# Changing an antibody's contacts with ribosomal protein bS6

The starting design was an antibody Fv lying across the strands and an adjoining loop of its target, small ribosomal subunit protein bS6 from Staphylococcus aureus.

Target: MRTYEVMYIVRPNIEEDAKKALVERFNGILATEGAEVLEAKDWGKRRLAYEINDFKDGFYNIVRVKSDNNKATDEFQRLAKISDDIIRYMVIREDEDK

Starting design: VH: QVQLQESGPGLVKPSETLSLTCTVSGFSVSDYDLHWVRQAPGKGLEWLGVIVTSGKTYYNTPFTSRLTISVDTSKNQFSLKLSSVTAADTAVYYCARDIMEILRHWGQGTLVTVSS VL: EIVLTQSPDFQSVTPKEKVTITCRASQSVGAFLHWYQQKPDQSPKLLIKHDTWLNSGIPSRFSGSGSGTDFTLTINSLEAEDAATYYCQQFADVPLTFGQGTKLEIK

Predicted complex (target, then binder):
């Protein structure tokens, strides 16, 4: 079993209801394939220190995930990469901090 | 495993160019924002600049005319050049990997002394 | 440029005591405030990210609090191994800046 930290930024000009549906969908991906969401935090809208894809702010989401495989986090990354609404995402295994 | 390692000359003469390389393993330099930070002996930490995944750079104001940060994807390295150095540029230089606006992983640092 | 001012600059401390280090920003940084520990001849080590989020592998005696412009790092029961210099760092705006550092030594 490994713990993953998943962080992603949603574009700032998304409608509130669309954002809620997107966050629910992407956090839901992380609860598939035997993976368990331990914690999900909405850090809200934050100003970026520098532009990312021409955006100056974005909605931050942080999810801790426990799994014995990479299937949920791999699917998350695949869908986040092609999403027009996610401007940055990162998946980090907690053992990478050692 | 993630590792960053600074390398370069430990001694640089005044007015010359300080040149350092950060060699990384466990990730691709093209996938992360990458920073340089320095620390003069007995002093605090000073941010020098960042190269973003798009290739754009942002430099701390005092260094905008002297600092170049660049990436070599084929060698999985990124580098720092600081021109026209003086004794004030004597410091330990760190490279660091940015994870979502956090300088999360740091190299061990390399001391560069500017002296005649 | 956002200036971070730490207090105190130096503190001599006894093991098992509670230690508080403050960081004040010249303008709001939101939660983009991080804390690092640095021991002699070592690189900085991330302790707390985004104001209050304890980094993986960091002992629970460390905690962060505050918001906006006023931030606090707390070591609830000091251990001898916690003797180090502590830096706050903001990532709200370029140039990124660090506090001047707080050095903790064991009495």
């Amino acid at each position: 079993m490994r713990t993953y930290e998943v962080m992603y930024i949603v574009r700032p000009n998304i409608e509130e209801d669309a954002k809620k549906a997107l966050v629910e969908r992407f956090n839901g991906i992380l609860a598939t394939e035997g993976a368990e969401v331990l914690e999900a935090k909405d850090w809200g809208k934050r100003r970026l220190a520098y532009e990312i894809n021409d955006f100056k702010d974005g909605f931050y989401n942080i999810v801790r995930v426990k799994s014995d495989n990479n299937k949920a986090t791999d699917e998350f990354q695949r869908l986040a990469k092609i999403s027009d609404d996610i401007i940055r995402y990162m998946v980090i295994r907690e053992d990478e901090d050692k | 495993q993630v590792q960053l390692q600074e390398s370069g000359p430990g001694l640089v003469k005044p007015s010359e160019t300080l040149s350092l390389t950060c060699t990384v393993s466990g990730f691709s330099v093209s996938d992360y924002d990458l920073h340089w930070v320095r620390q003069a002996p007995g002093k605090g930490l000073e941010w020098l600049g960042v190269i973003v995944t798009s290739g754009k750079t942002y430099y701390n104001t005092p260094f905008t005319s002297r600092l170049t940060i660049s990436v070599d994807t084929s060698k999985n390295q990124f580098s720092l050049k600081l021109s026209s150095v003086t004794a004030a540029d004597t410091a330990v230089y760190y490279c660091a990997r940015d994870i979502m606006e956090i300088l999360r992983h740091w190299g061990q640092g390399t001391l560069v002394t500017v002296s005649s | 440029e956002i200036v971070l001012t730490q207090s105190p600059d130096f503190q001599s401390v006894t093991p098992k005591e509670k230690v508080t280090i403050t960081c004040r920003a010249s303008q709001s940084v939101g939660a983009f405030l991080h804390w690092y520990q640095q021991k002699p001849d070592q690189s900085p080590k991330l302790l707390i990210k985004h104001d209050t989020w304890l980094n993986s592998g960091i002992p629970s005696r460390f905690s962060g609090s505050g918001s906006g412009t006023d931030f606090t790092l707390t070591i609830n029961s000091l251990e001898a191994e916690d003797a180090a210099t502590y830096y706050c760092q903001q990532f709200a705006d370029v140039p990124l800046t660090f506090g001047q550092g707080t050095k903790l030594e064991i009495k």

All structures and effects on binding were computed, and none was tested experimentally. Numbering runs sequentially along each chain; binder residues are labelled VH or VL, and unlabelled residues belong to the target.

VH Ile99 and VH Met100 covered a hydrophobic patch around Met7, Met90 and Ile92, while both chains surrounded Tyr50. VL Trp53 lay against Trp43 and its neighbours. Salt bridges reached the acidic Glu5, Glu96 and Asp97 and the basic Arg47 and Arg88. Each variant was made from the best design so far, the incumbent, and its changes were carried forward only where stated.

## VH D33V/Y58K/R104K

With VH D33V/Y58K/R104K, the binder likely ranked below the incumbent. VH Val33 lost the Arg88 salt bridge and Tyr50 hydrogen bond, and VH Lys58 left Tyr50. VH Lys104 still paired with target acids, so the losses around Tyr50 seemed the likelier cause.

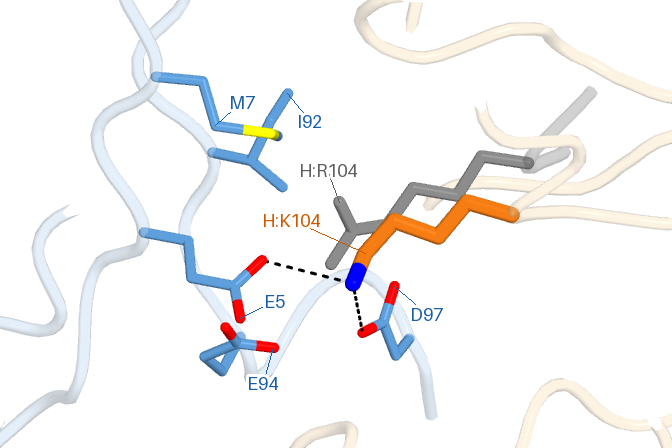
VH R104K near Glu5, Glu94 and Asp97, with the old side chain gray, the new orange and target residues blue. The close-ups each come from a single predicted structure, whose polar contacts are dashed; the text counts only contacts that most of the models share.

## VH D33E

VH D33E brought no predicted change in binding. The longer acid gave up the hydrogen bond to Tyr50 but kept its packing there and the Arg88 salt bridge, suggesting that charge mattered more than length.

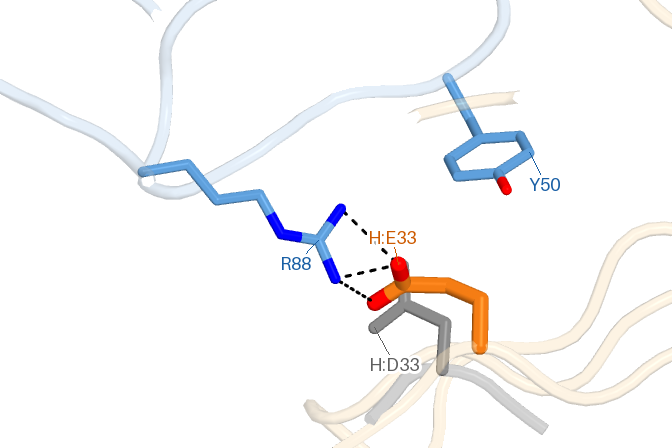
VH D33E beside Tyr50 and Arg88.

## VH I99L/M100L and VL V94G

For VH I99L/M100L with VL V94G, predicted affinity was flat. Although the binder shifted, both leucines covered Met90 and Ile92, preserving the hydrophobic match. VL Gly94 only grazed Ala49.

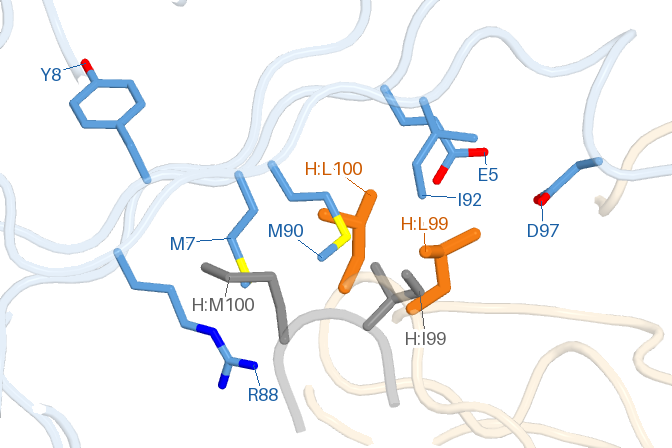
VH I99L/M100L near Met7, Met90 and Ile92.

## VH R104N and VL H50M/W53E

With VH R104N and VL H50M/W53E, the binder likely ranked alongside the incumbent. VH Asn104 lost the bridges to Glu5 and Asp97, while VL Met50 kept Trp43 and added Arg46. VL Glu53 traded broad packing for a Lys41 salt bridge, close to the like-charged Glu5. Gains and losses may have cancelled.

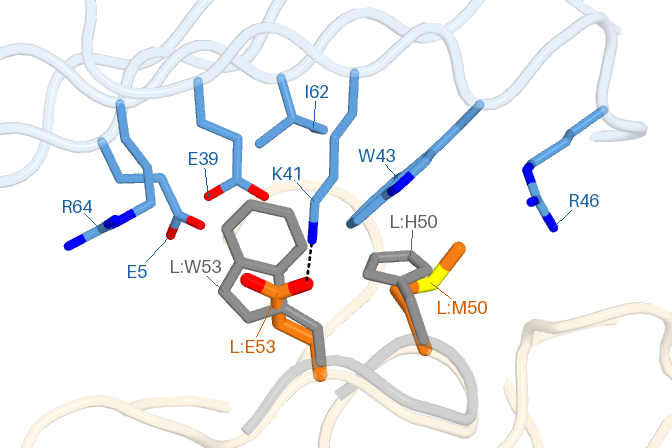
VL H50M/W53E near Glu5, Lys41, Trp43 and Arg46.

## VH V52Y

VH V52Y gave a worse predicted binder. The tyrosine reached Ala49 as well as Tyr50, but the binder moved, breaking the VH Asp33 hydrogen bond to Tyr50 and the VH Tyr32 contact with Met90. The ring was probably too bulky here.

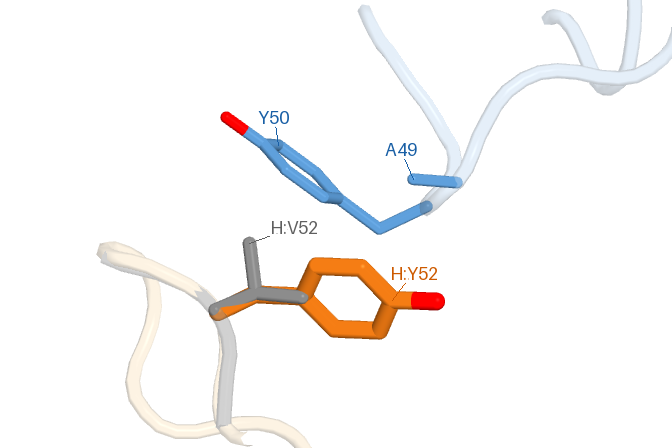
VH V52Y beside Ala49 and Tyr50, with the old binder overlaid on the new pose.

## VH V52W/I99M and VL W53H

For VH V52W/I99M with VL W53H, predicted affinity fell. VH Met99 retained its packing, whereas VL His53 exchanged broad contact for a hydrogen bond to Lys41. VH Trp52 reached Ala49 and the pose shifted again, consistent with crowding, though no change was isolated.

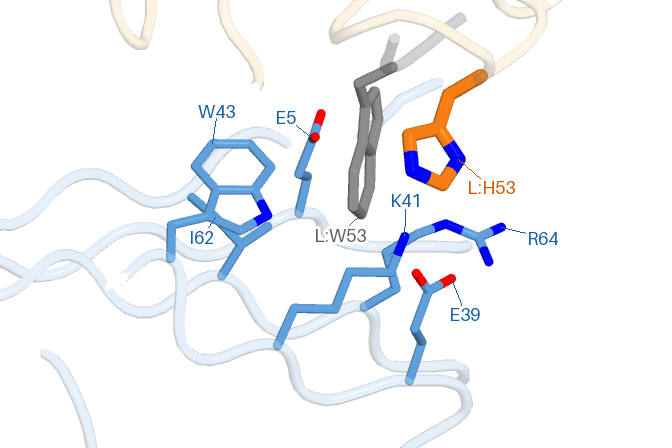
VL W53H near Lys41, Trp43 and Ile62.

## VH V52I/I99A and VL V29D

With VH V52I/I99A and VL V29D, the binder likely ranked above the incumbent. VH Ile52 stayed on Tyr50, VH Ala99 largely withdrew from Met90 and Ile92, and VL Asp29 brought a complementary charge just within reach of Arg47. VH Glu101 also gained a hydrogen bond to the Ala49 backbone. The credit could not be divided, and all three changes were carried forward.

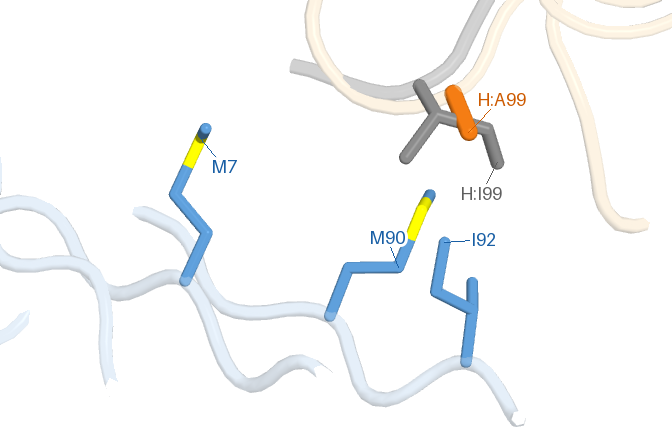
VH I99A beside Met7, Met90 and Ile92.

## VL K49N

VL K49N weakened predicted binding. This framework lysine had formed a salt bridge with Glu5, which the shorter, neutral asparagine scarcely reached. Losing that charge pair was a plausible cause.

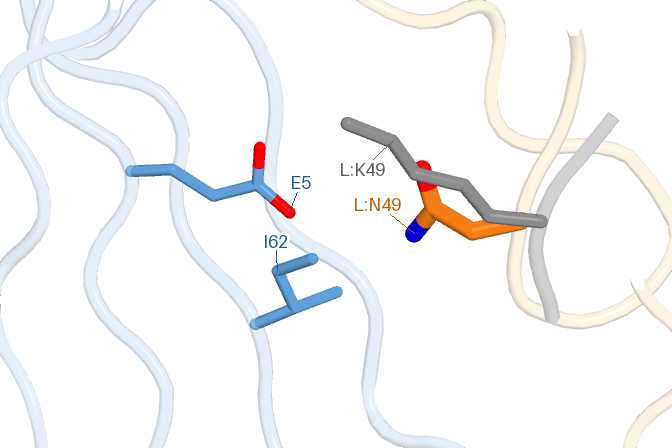
VL K49N near Glu5 and Ile62.

## VH Y58M

For VH Y58M, computed affinity held level. Methionine rested against Tyr50 as the tyrosine had, suggesting that this contact needed nonpolar surface but no aromatic ring.

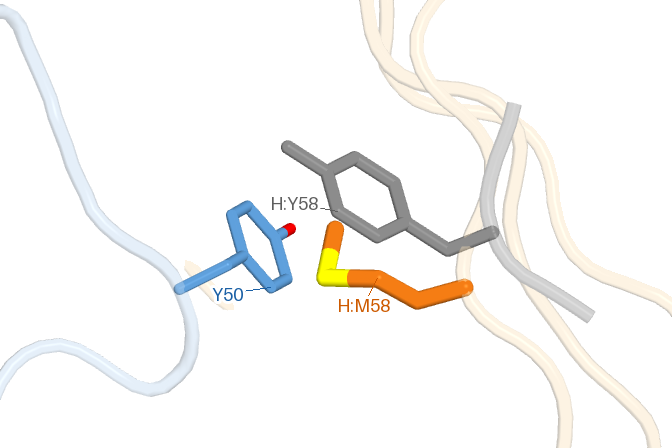
VH Y58M beside Tyr50.

## VH A99V/M100D and VL V94A

With VH A99V/M100D and VL V94A, the binder likely ranked level with the incumbent. VH Val99 restored packing against Met90 and Ile92, and VL Ala94 exchanged Tyr50 contact for a backbone hydrogen bond with Ala49. These may have offset placing VH Asp100 on the hydrophobic patch near the like-charged Glu5.

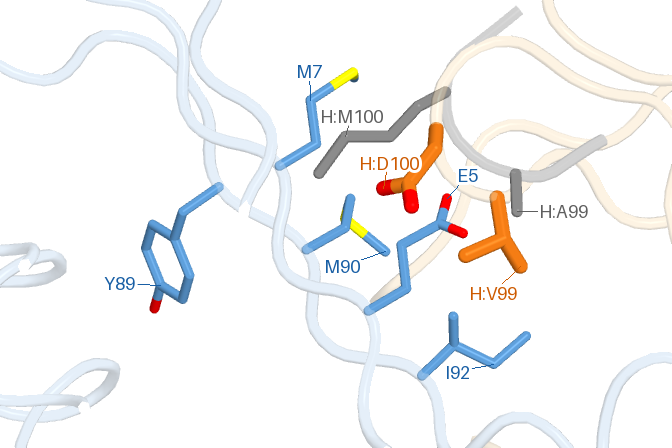
VH A99V/M100D near Glu5, Met7, Met90 and Ile92.

## VL W53K

VL W53K left predicted binding about the same. The ring's broad packing gave way to a Glu39 salt bridge, with the like-charged Lys41 nearby. This mixed surface apparently offered a partner for either charge.

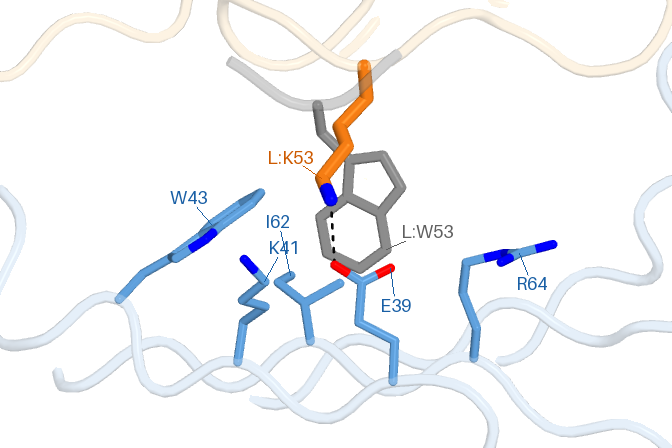
VL W53K near Glu39, Lys41 and Trp43.

## VH E101I

For VH E101I, predicted affinity was probably down. Isoleucine touched Met7 and Tyr60 but could not replace the glutamate's hydrogen bonds to Tyr60 and the Ala49 backbone, hinting that this site preferred a polar tip.

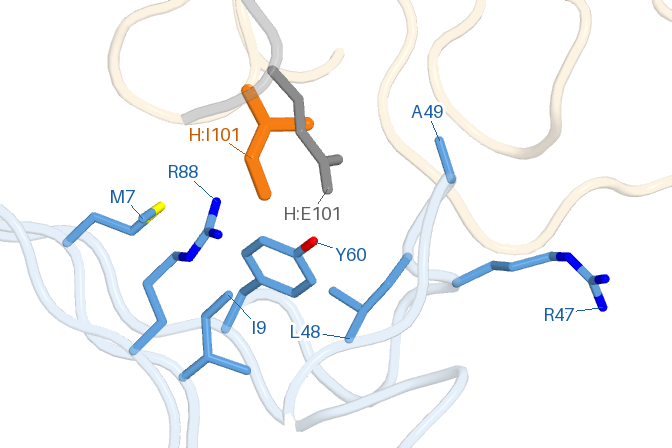
VH E101I near Met7, Ala49 and Tyr60.

## VL F32N/V94W

With VL F32N/V94W, the binder likely ranked below the incumbent. VL Asn32 kept Trp43 and Arg46 but lost Tyr60, and VL Trp94, despite its size, only brushed Tyr50 where valine had packed. Either loss could have contributed.

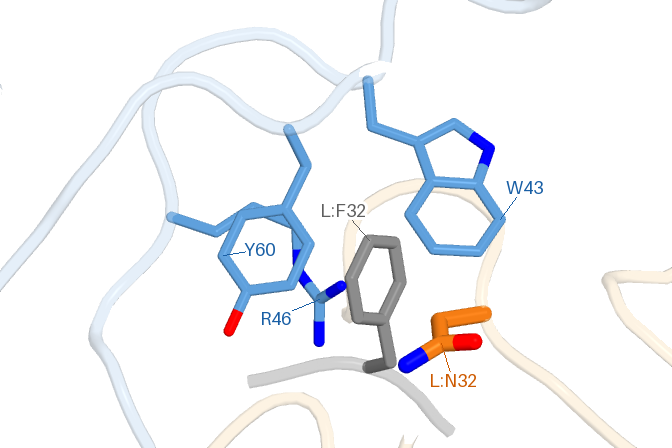
VL F32N beside Trp43, Arg46 and Tyr60.

## VH M100Y/R104N/H105K

VH M100Y/R104N/H105K produced a worse predicted binder. VH Tyr100 added hydrogen bonds to the target's strand backbone and VH Lys105 paired with Glu96 and Asp97, while VH Asn104 lost its salt bridges and VH Glu101 left Ala49. Since VH R104N had been tolerated in another combination, the contacts gave no single explanation.

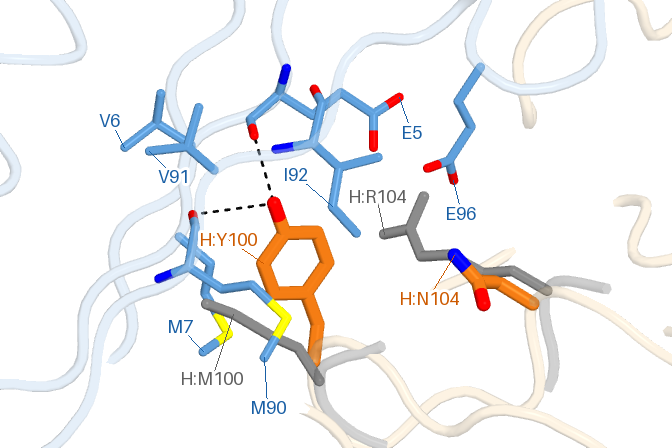
VH M100Y/R104N near Glu5, Met7, Met90 and Ile92.

## VH E101Y

For VH E101Y, modelled affinity was flat. Tyrosine lost the glutamate's hydrogen bonds but packed among Leu48, Tyr50, Ile52 and Tyr60 of the target and hydrogen-bonded to Arg88. Unlike isoleucine, it had a polar tip, which may have helped it compensate.

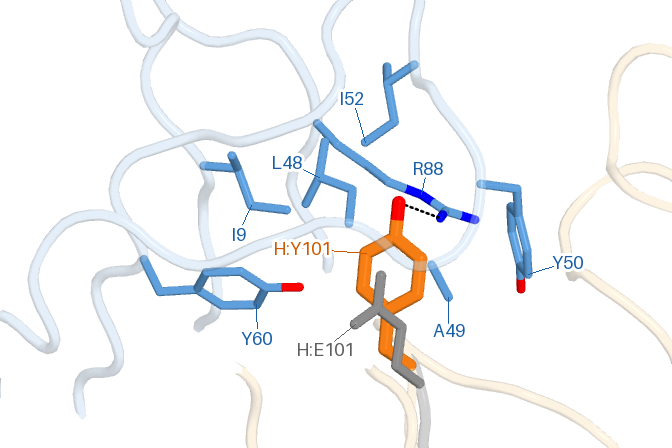
VH E101Y among Leu48, Tyr50, Tyr60 and Arg88.

## VH D33M/R104K and VL D51Q

With VH D33M/R104K and VL D51Q, the binder likely ranked beneath the incumbent. Every changed site lost charge pairing: VH Met33 with Arg88, VH Lys104 with Glu5 and Asp97, and VL Gln51 with Arg46. The methionine's packing against Tyr50 and Arg88 apparently fell short of replacing it.

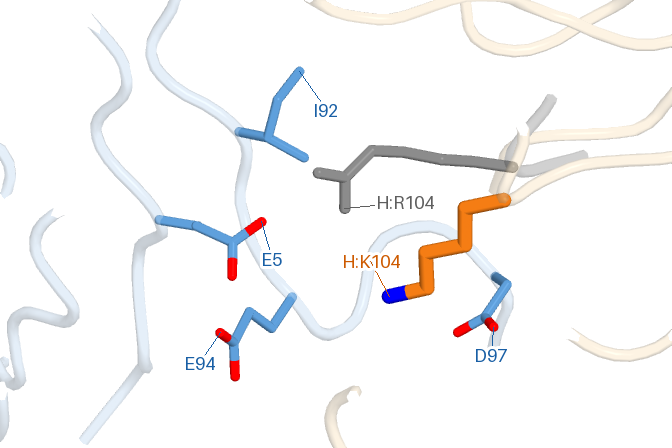
VH R104K near Glu5, Glu94 and Asp97.

## VL F91H

VL F91H gave a slightly better predicted binder and was carried forward. Phenylalanine had pressed against Ala49 and Tyr50, whereas histidine only skimmed Ala49. That local loss did not explain the gain, although VH Met100 added contacts with Glu5 and Ile92.

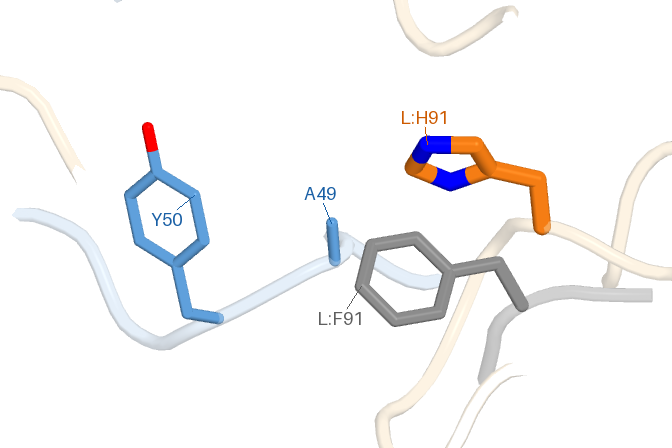
VL F91H beside Ala49 and Tyr50.

## VH H105R and VL F32I

For VH H105R with VL F32I, predicted affinity stayed level. VH Arg105 kept the hydrogen bond to the Glu96 backbone. VL Ile32 lost Trp43 but held Arg46 and Tyr60, so a smaller hydrophobic group seemed adequate.

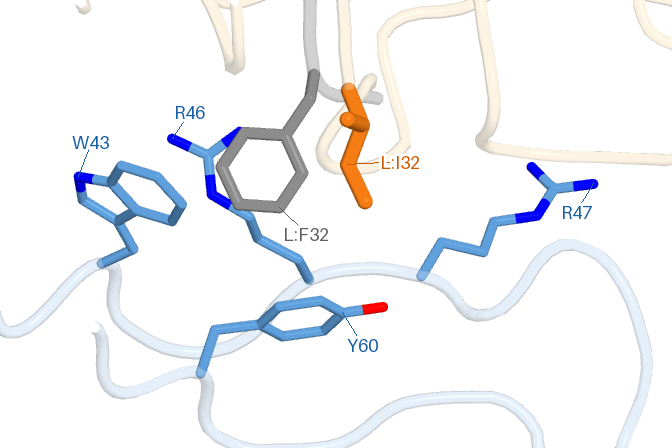
VL F32I near Trp43, Arg46 and Tyr60.

## VL T52S/V94G

With VL T52S/V94G, the binder likely ranked above the incumbent, and both changes were kept. Before and after, these positions made only glancing contact, near Trp43 and Ala49 respectively. The benefit may have been indirect, since VH Glu101 regained its hydrogen bond to the Ala49 backbone and VL His91 settled against that residue.

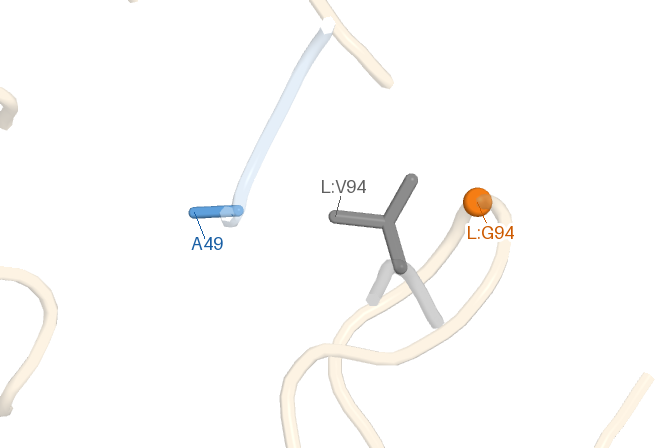
VL V94G beside Ala49.

## VH V52I/I99A and VL V29D/T52S/F91H/V94G together

The best design combined these six changes and ranked far above the start in predicted binding, with a confidently modelled interface.

Final design: VH: QVQLQESGPGLVKPSETLSLTCTVSGFSVSDYDLHWVRQAPGKGLEWLGVIITSGKTYYNTPFTSRLTISVDTSKNQFSLKLSSVTAADTAVYYCARDAMEILRHWGQGTLVTVSS VL: EIVLTQSPDFQSVTPKEKVTITCRASQSDGAFLHWYQQKPDQSPKLLIKHDSWLNSGIPSRFSGSGSGTDFTLTINSLEAEDAATYYCQQHADGPLTFGQGTKLEIK

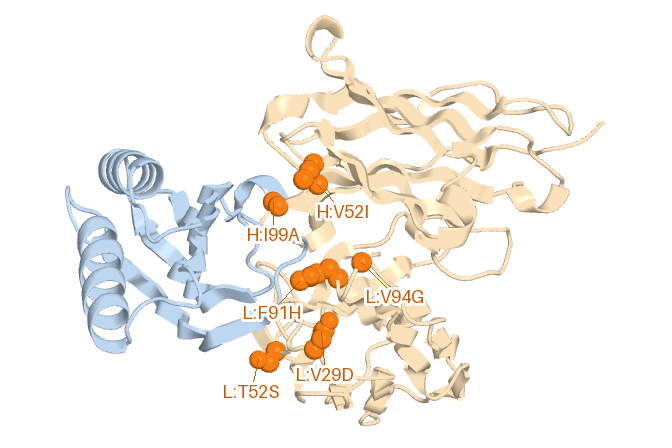
The final complex, with the target pale blue, the binder pale orange and changed side chains as orange spheres.

## What the predictions favored

The modelled interface combined hydrophobic packing with surrounding charge pairs. VH Met100 covered Met7, Met90 and Ile92, VL Phe32 met Trp43 and Tyr60, and VH Ile52 and VH Tyr58 flanked Tyr50. The predictions favored an aliphatic residue at VH 52, nonpolar surface at VH 58 and VL 32, and probably a hydrogen-bonding tip at VH 101. Small residues at VH 99 and VL 94 accompanied gains, but only in combinations, and histidine was slightly preferred at VL 91.

Among the charge pairs, VL Lys49 with Glu5 had the clearest support. Acids at VH 33, VL 51 and VL 29, facing Arg88, Arg46 and Arg47, were supported less directly. VL 53 accepted either charge despite the tryptophan's extensive packing, and the VH Arg104 bridges were dispensable in one combination.

The predictions argued against large aromatics at VH 52, removing the VL Lys49 charge and stripping several acids from the target's arginines at once. More tentatively, they disfavored a purely nonpolar side chain at VH 101 and bulk at VL 94.